Designing a nanobody against a glutaredoxin domain-containing protein

The target is a glutaredoxin domain-containing protein from Methanomicrobiales, or possibly one domain of it: MAEVIVYSQKEHPQCEELKGVLREQGVSYREINIHNPEAVIALKEQGCTALEPPVISVRSGNRIQNVLTNDDLFWDGTLIREAVLDLAGKTSSVIT

The starting binder is a nanobody of 112 residues: EVQLVESGGGLVQAGGSLRLSCVASGITISNNRLAWYRQPPGNERDWVATIIKGSTYYADSVKGRFTVSRDNAKNTLYLQMNSLEPEDTATYYCWDKDNKIWGQGTLVTVSS

Backbone model:
Amino acid sequence: MAEVIVYSQKEHPQCEELKGVLREQGVSYREINIHNPEAVIALKEQGCTALEPPVISVRSGNRIQNVLTNDDLFWDGTLIREAVLDLAGKTSSVIT
Amino acid sequence: EVQLVESGGGLVQAGGSLRLSCVASGITISNNRLAWYRQPPGNERDWVATIIKGSTYYADSVKGRFTVSRDNAKNTLYLQMNSLEPEDTATYYCWDKDNKIWGQGTLVTVSS
């Protein structure tokens, strides 16, 4: 069973924006503080050396299947909503 | 020298189509995170579309009308724009996020 994980930080506007998109679309997710040692280790294993929140991933069992970092998600201050939904297993380009 | 050069802009009537090209030189863009942006006259630059690892994503305002694609053999990023509306009028820029390089822009004018 694939699990959506959000690596976040308290009082962080971009983290709130990402979580807002997930809630709006009814996506269940688990939230982990990005500075948690286990989160740091997991992200480093995926090649994420700059830990700027938020980071969103999908994991099946102990294997992380896909990761989008802050830099992947926010393009000139704009959250790429379709990328979030695509990672969460929703098709955003064809809703019809 | 490293640069991105857009082309294909011009004047088109509402309902029309254009295809923009962004040719890269001095770098290879085949695996890069790439985007199209646009800057309407007198306004800030807005995100239009992004390609990340073969997946494509679009702003709500262009979804279903615009298509981004990449031809790795030609080192070129494309934007196919269909069903153009006057509010699509802007200077269009390509951007390579990995190399942090902007193109110089190509003007698209959509008349009513």

The site lies toward the C-terminal end of the target sequence. It takes in V67 and L68 on a strand, D71, D72, E82, A83 and D86 in helices, and the loop residues F74, W75, D76, T78, I80 and S93 through T96. Numbering runs sequentially along each chain, without an antibody scheme.

All structures and binding outcomes here are computational estimates, and none has been measured. Each mutant is made from, and compared with, the best design so far, called the reference. The first reference is the starting nanobody, which cannot be placed reliably on the target and so has no contacts to compare against.

Carrying Y58->Q, a swap in the binding loop CDR2, the binder is predicted to bind about like the reference. The glutamine only grazes target E82, and so marginal a contact probably adds little. The reference keeps Y58.

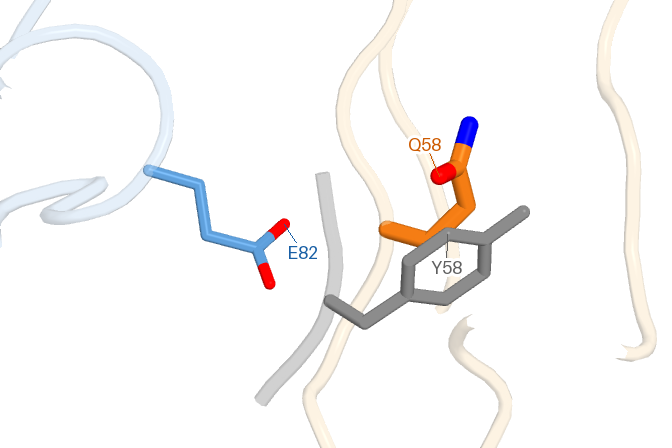
The Y58->Q swap beside target E82, with the old side chain in gray, the new one in orange and the target in blue. Throughout, dashed lines are the polar contacts of just the one model drawn; a bond that most other predictions lack is treated as absent in the text.

In simulations of the complex, the L34->W/A35->I/Y58->K/K97->Y mutant is predicted to bind less favorably than the reference. It adds bulk to CDR1 and trades tyrosine and lysine between CDR2 and CDR3. No dependable pose emerges and no single swap can be blamed, so all four are dropped.

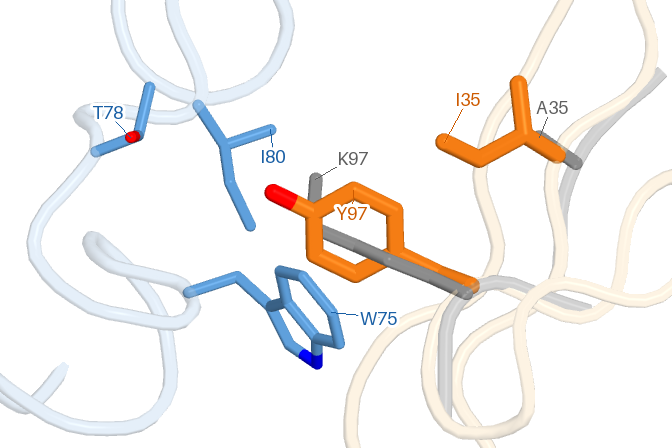
K97->Y and A35->I with target W75, T78 and I80, the old binder laid onto the new pose.

The binder bearing R33->Y/L34->D/Y57->R/Y58->E is expected to stick to the target worse than the reference. Every one of these swaps adds or removes a charge, but with the placement uncertain, contacts cannot tell us which matters. The set is discarded.

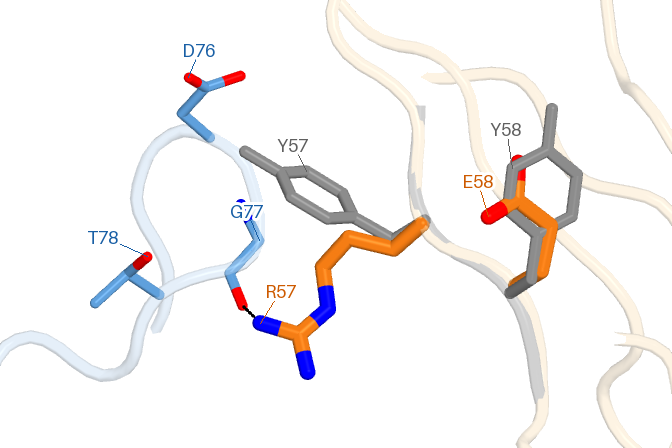
Y57->R and Y58->E with target D76, G77 and T78, the old binder laid onto the new pose.

With Y57->A, the binder is predicted to bind worse than the reference. Alanine cuts this CDR2 side chain back to a methyl group. The ring or its hydroxyl may be useful, although there is no trustworthy pose to show how. Y57 stays.

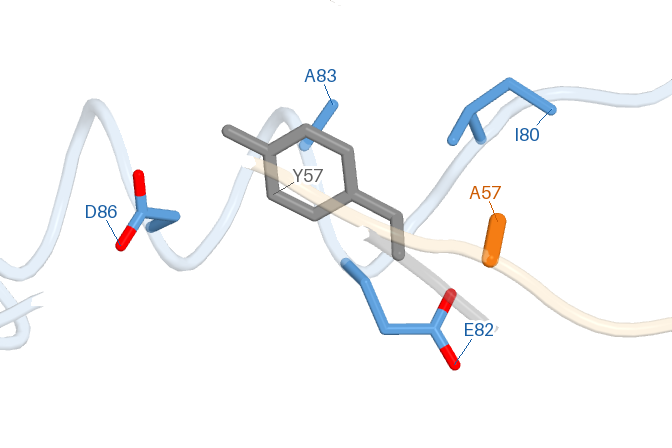
Y57->A with target I80, E82, A83 and D86.

In the modelled complex, the T50->W mutant is expected to bind less favorably than the reference. A small polar residue in CDR2 becomes the largest aromatic one, and the binder still has no settled position. The indole may be too bulky here, and it is not kept.

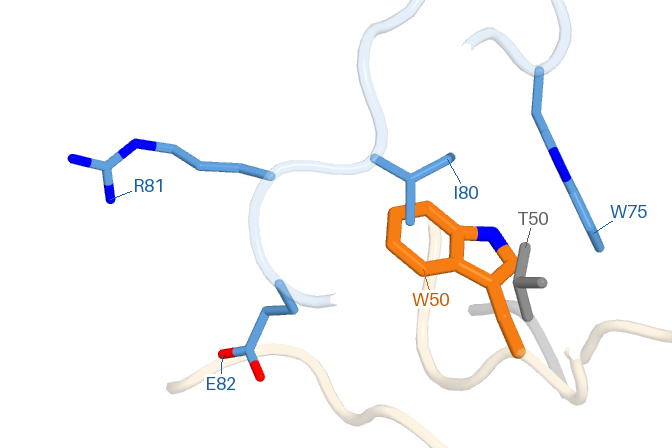
T50->W with target W75, I80, R81 and E82.

The binder bearing K97->I is computed to hold the target less well than the reference. This CDR3 position loses its positive charge and gains a branched hydrocarbon. The placement remains unresolved, but losing a cation could plausibly hurt against a site rich in acidic residues. K97 stays.

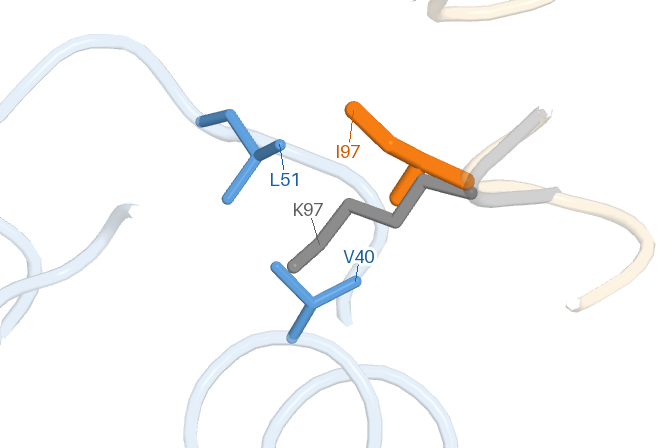
K97->I with target V40 and L51, the old binder superimposed on the new pose.

Carrying Y57->W, the binder has weaker predicted binding than the reference. There are no dependable contacts to explain why. Since alanine also does worse, this CDR2 position may prefer tyrosine's particular size or its hydroxyl, and it is left unchanged.

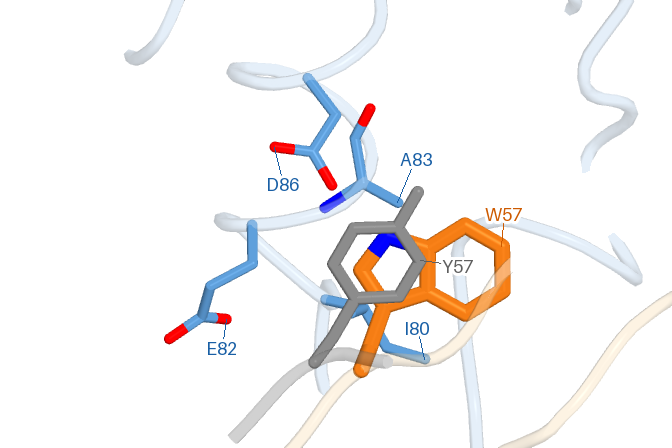
Y57->W with target I80, E82, A83 and D86.

In simulations, the K97->M mutant is computed to bind less favorably than the reference, again without a reliable pose. Methionine is long and unbranched like lysine, yet uncharged. Taken with the isoleucine result at this CDR3 position, this suggests that the amino group is what counts, and the lysine is retained.

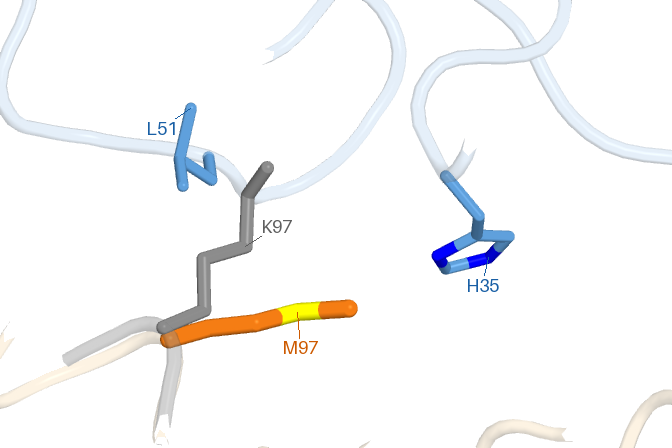
K97->M with target H35 and L51, the old binder superimposed on the new pose.

The binder bearing L34->Y/S55->D/T56->Y/Y57->L is predicted to stick worse than the reference. Alongside one CDR1 swap, it rewrites three consecutive CDR2 residues, adding a negative charge and removing Y57. Either could be costly, but the swaps are not separated and the pose is uncertain. None is carried forward.

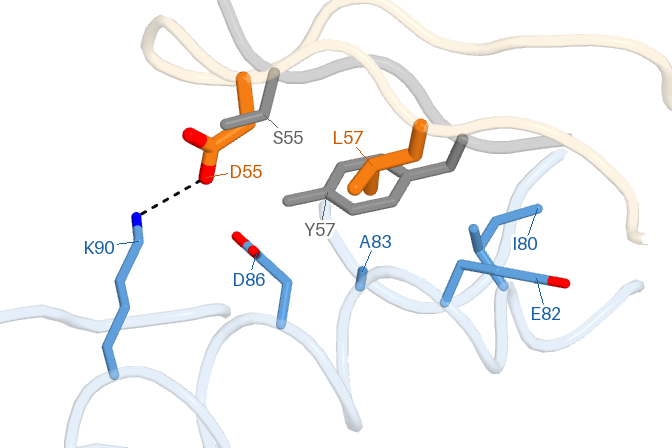
Y57->L and S55->D with target I80, E82, A83, D86 and K90.

With G54->E, the binder is expected to bind worse than the reference. Glycine permits backbone angles that other residues adopt with difficulty, so glutamate may strain the CDR2 turn, or its charge may be unwelcome. Without a firm placement we cannot tell. G54 remains.

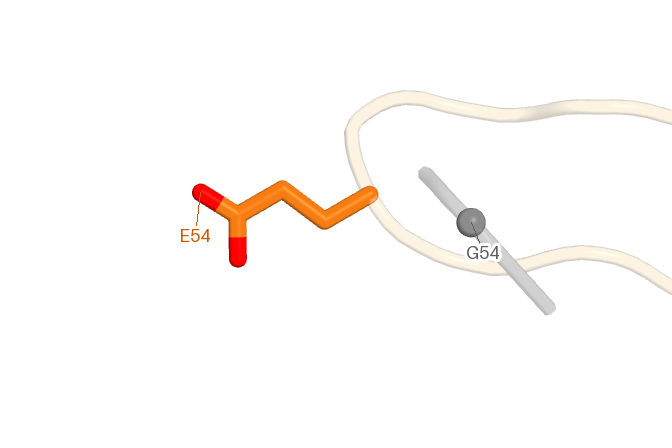
G54->E, with no target residue close enough to be drawn.

Modelled with the target, the T50->S mutant is predicted to bind less favorably than the reference. Serine keeps threonine's hydroxyl but lacks its methyl group, so the loss may reflect a smaller nonpolar surface. The pose is too uncertain to confirm that, and the swap is dropped.

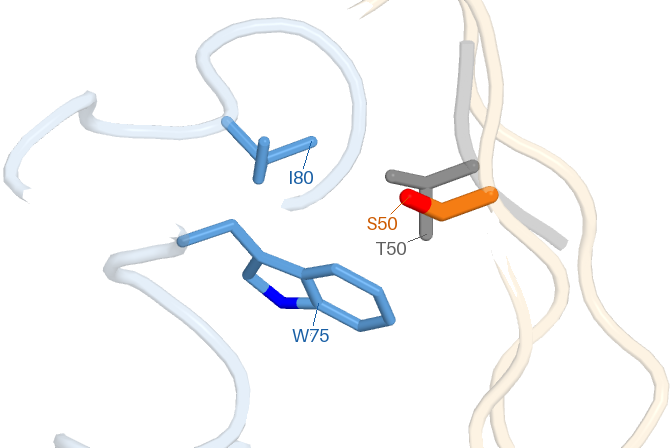
T50->S with target W75 and I80.

The binder bearing T50->I is predicted to stick to the target far better than the reference. Where the threonine version has no reliable placement, I50 rests against target W75 and I80. Isoleucine is branched like threonine, but has an ethyl group in place of the hydroxyl, which suits these hydrophobic partners. A reasonable inference is that serine and threonine are too small and polar here, and tryptophan too large. This mutant becomes the reference.

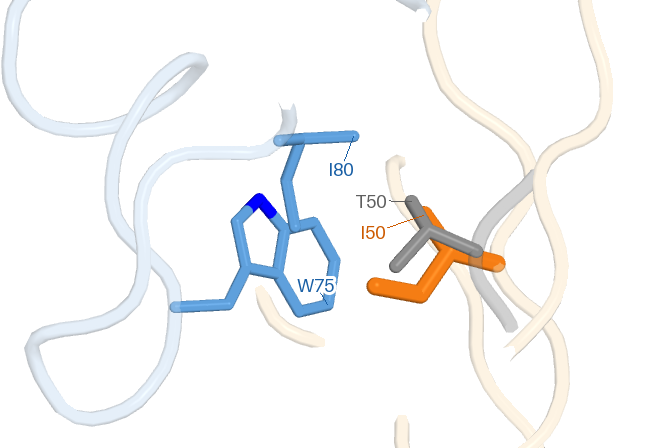
T50->I with target W75 and I80.

Carrying S55->R, the binder is computed to bind better than the reference. S55, in CDR2, only brushes target D86 and K90, whereas R55 forms a salt bridge with D86. The long, positively charged side chain reaches a carboxylate that serine hardly engages, which probably explains the gain. R55 joins I50 in the reference.

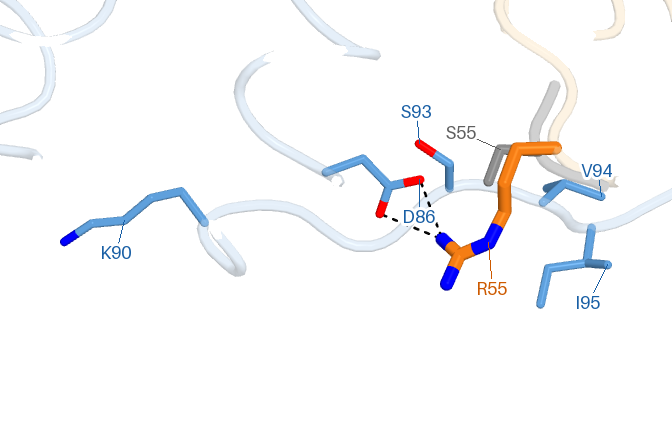
S55->R with target D86, K90, S93, V94 and I95.

In simulations of the complex, the L34->M mutant is predicted to bind less favorably than the reference. At this CDR1 position, leucine and methionine both make only glancing contact with target W75. Elsewhere, binder D46 is no longer close to target D76, and separating like charges should help if anything. The contacts do not explain the result, and the reference is unchanged.

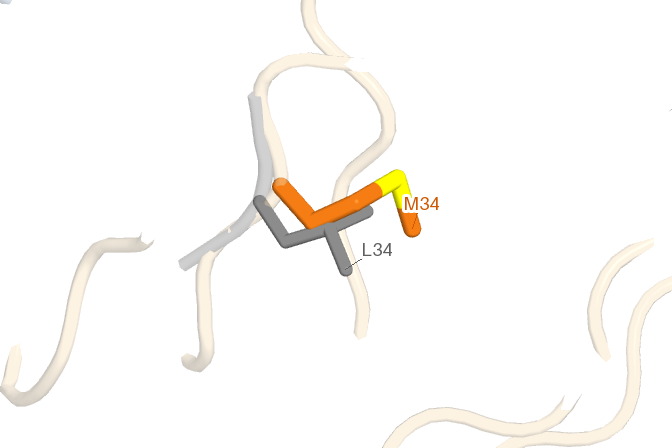
L34->M, with no target residue near enough to be drawn.

The binder bearing L34->M/I50->M/I52->M/T56->L is expected to stick better than the reference. M34 still only skims target W75, and M50 lies against target W75 and I80 as isoleucine does. Further along CDR2, M52 keeps the contact of I52 with target W75 and also reaches D72. T56 scarcely meets target S93, but L56 nestles against target V94 and T96 and makes a backbone-to-backbone hydrogen bond with V94. That bond does not involve the leucine side chain, which may instead help by holding the two backbones together.

Contacts also shift away from the swaps. Binder R45 gains a salt bridge with target D76, and binder K53 settles against target D72. Binder D46 is no longer near the like charge of target D76, although binder D60 now approaches that of target E82. Hydrogen bonds are lost from binder R33 to the backbone of target D71 and from binder Y37 to target D76. Since L34->M alone does worse, the benefit probably comes from the CDR2 swaps or from the combination, but none can be credited individually. All four pass into the new reference.

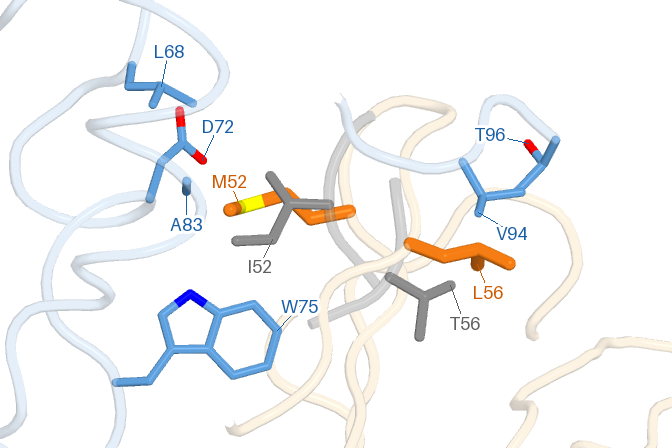
I52->M and T56->L with target L68, D72, W75, A83, V94 and T96.

Carrying M50->W, the binder is predicted to bind worse than the reference. Tryptophan keeps the contacts with target W75 and I80 and adds T78, while binder M52 picks up target L68. However, binder W47 loses its packing against target I80, and binder K53 its packing against target D72. The large ring seems to make its contacts at the expense of other residues, which agrees with the T50->W result. M50 is kept.

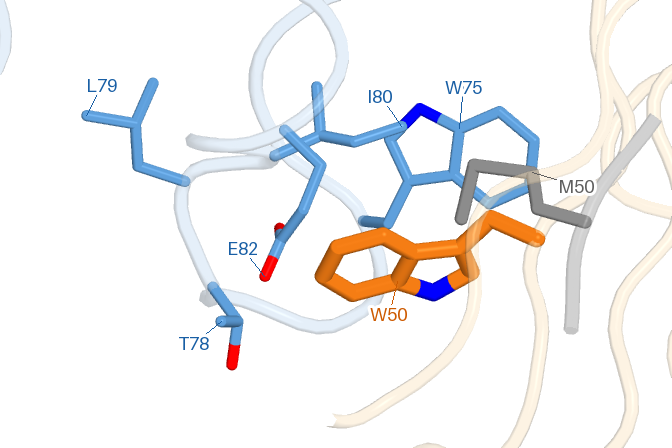
M50->W with target W75, T78, L79, I80 and E82.

The best design overall is therefore L34->M/T50->M/I52->M/S55->R/T56->L. It has a confidently modelled interface and is predicted to bind far better than the starting nanobody.

Its sequence is: EVQLVESGGGLVQAGGSLRLSCVASGITISNNRMAWYRQPPGNERDWVAMIMKGRLYYADSVKGRFTVSRDNAKNTLYLQMNSLEPEDTATYYCWDKDNKIWGQGTLVTVSS

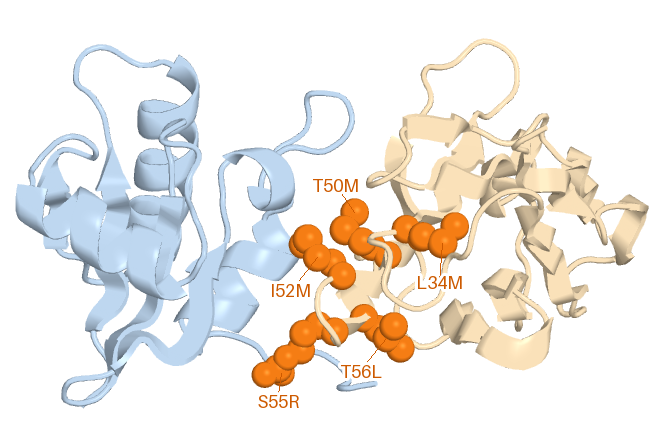
The whole final complex, with the target in pale blue, the binder in pale orange and the side chains that differ from the start as orange spheres.

What the predictions favor against this target is, first, nonpolar cover for its W75 and I80. Binder position 50 does best with a medium-sized hydrophobic side chain, isoleucine or methionine. Around it, binder A35, M52 and W95 lie against target W75, and the binder's framework W47 lies against target I80.

Second, they favor positive charges facing the target's acidic residues. In the final model, binder R55 pairs with target D86, and binder K97 with target D71, and single swaps support both choices. Binder R33, K53 and R45 add salt bridges among target D71, D72 and D76, though none is tested alone. Third, they favor a CDR2 that runs along the target's C-terminal stretch, with backbone hydrogen bonds from binder G54 and L56 to target T96 and V94, respectively. Next to these, binder position 57 does best as tyrosine, which lies against the target helix and hydrogen-bonds to its D86.

The predictions argue against tryptophan or a small polar residue at binder position 50, glutamate at 54, an uncharged hydrophobic residue in place of K97, and either alanine or tryptophan in place of Y57.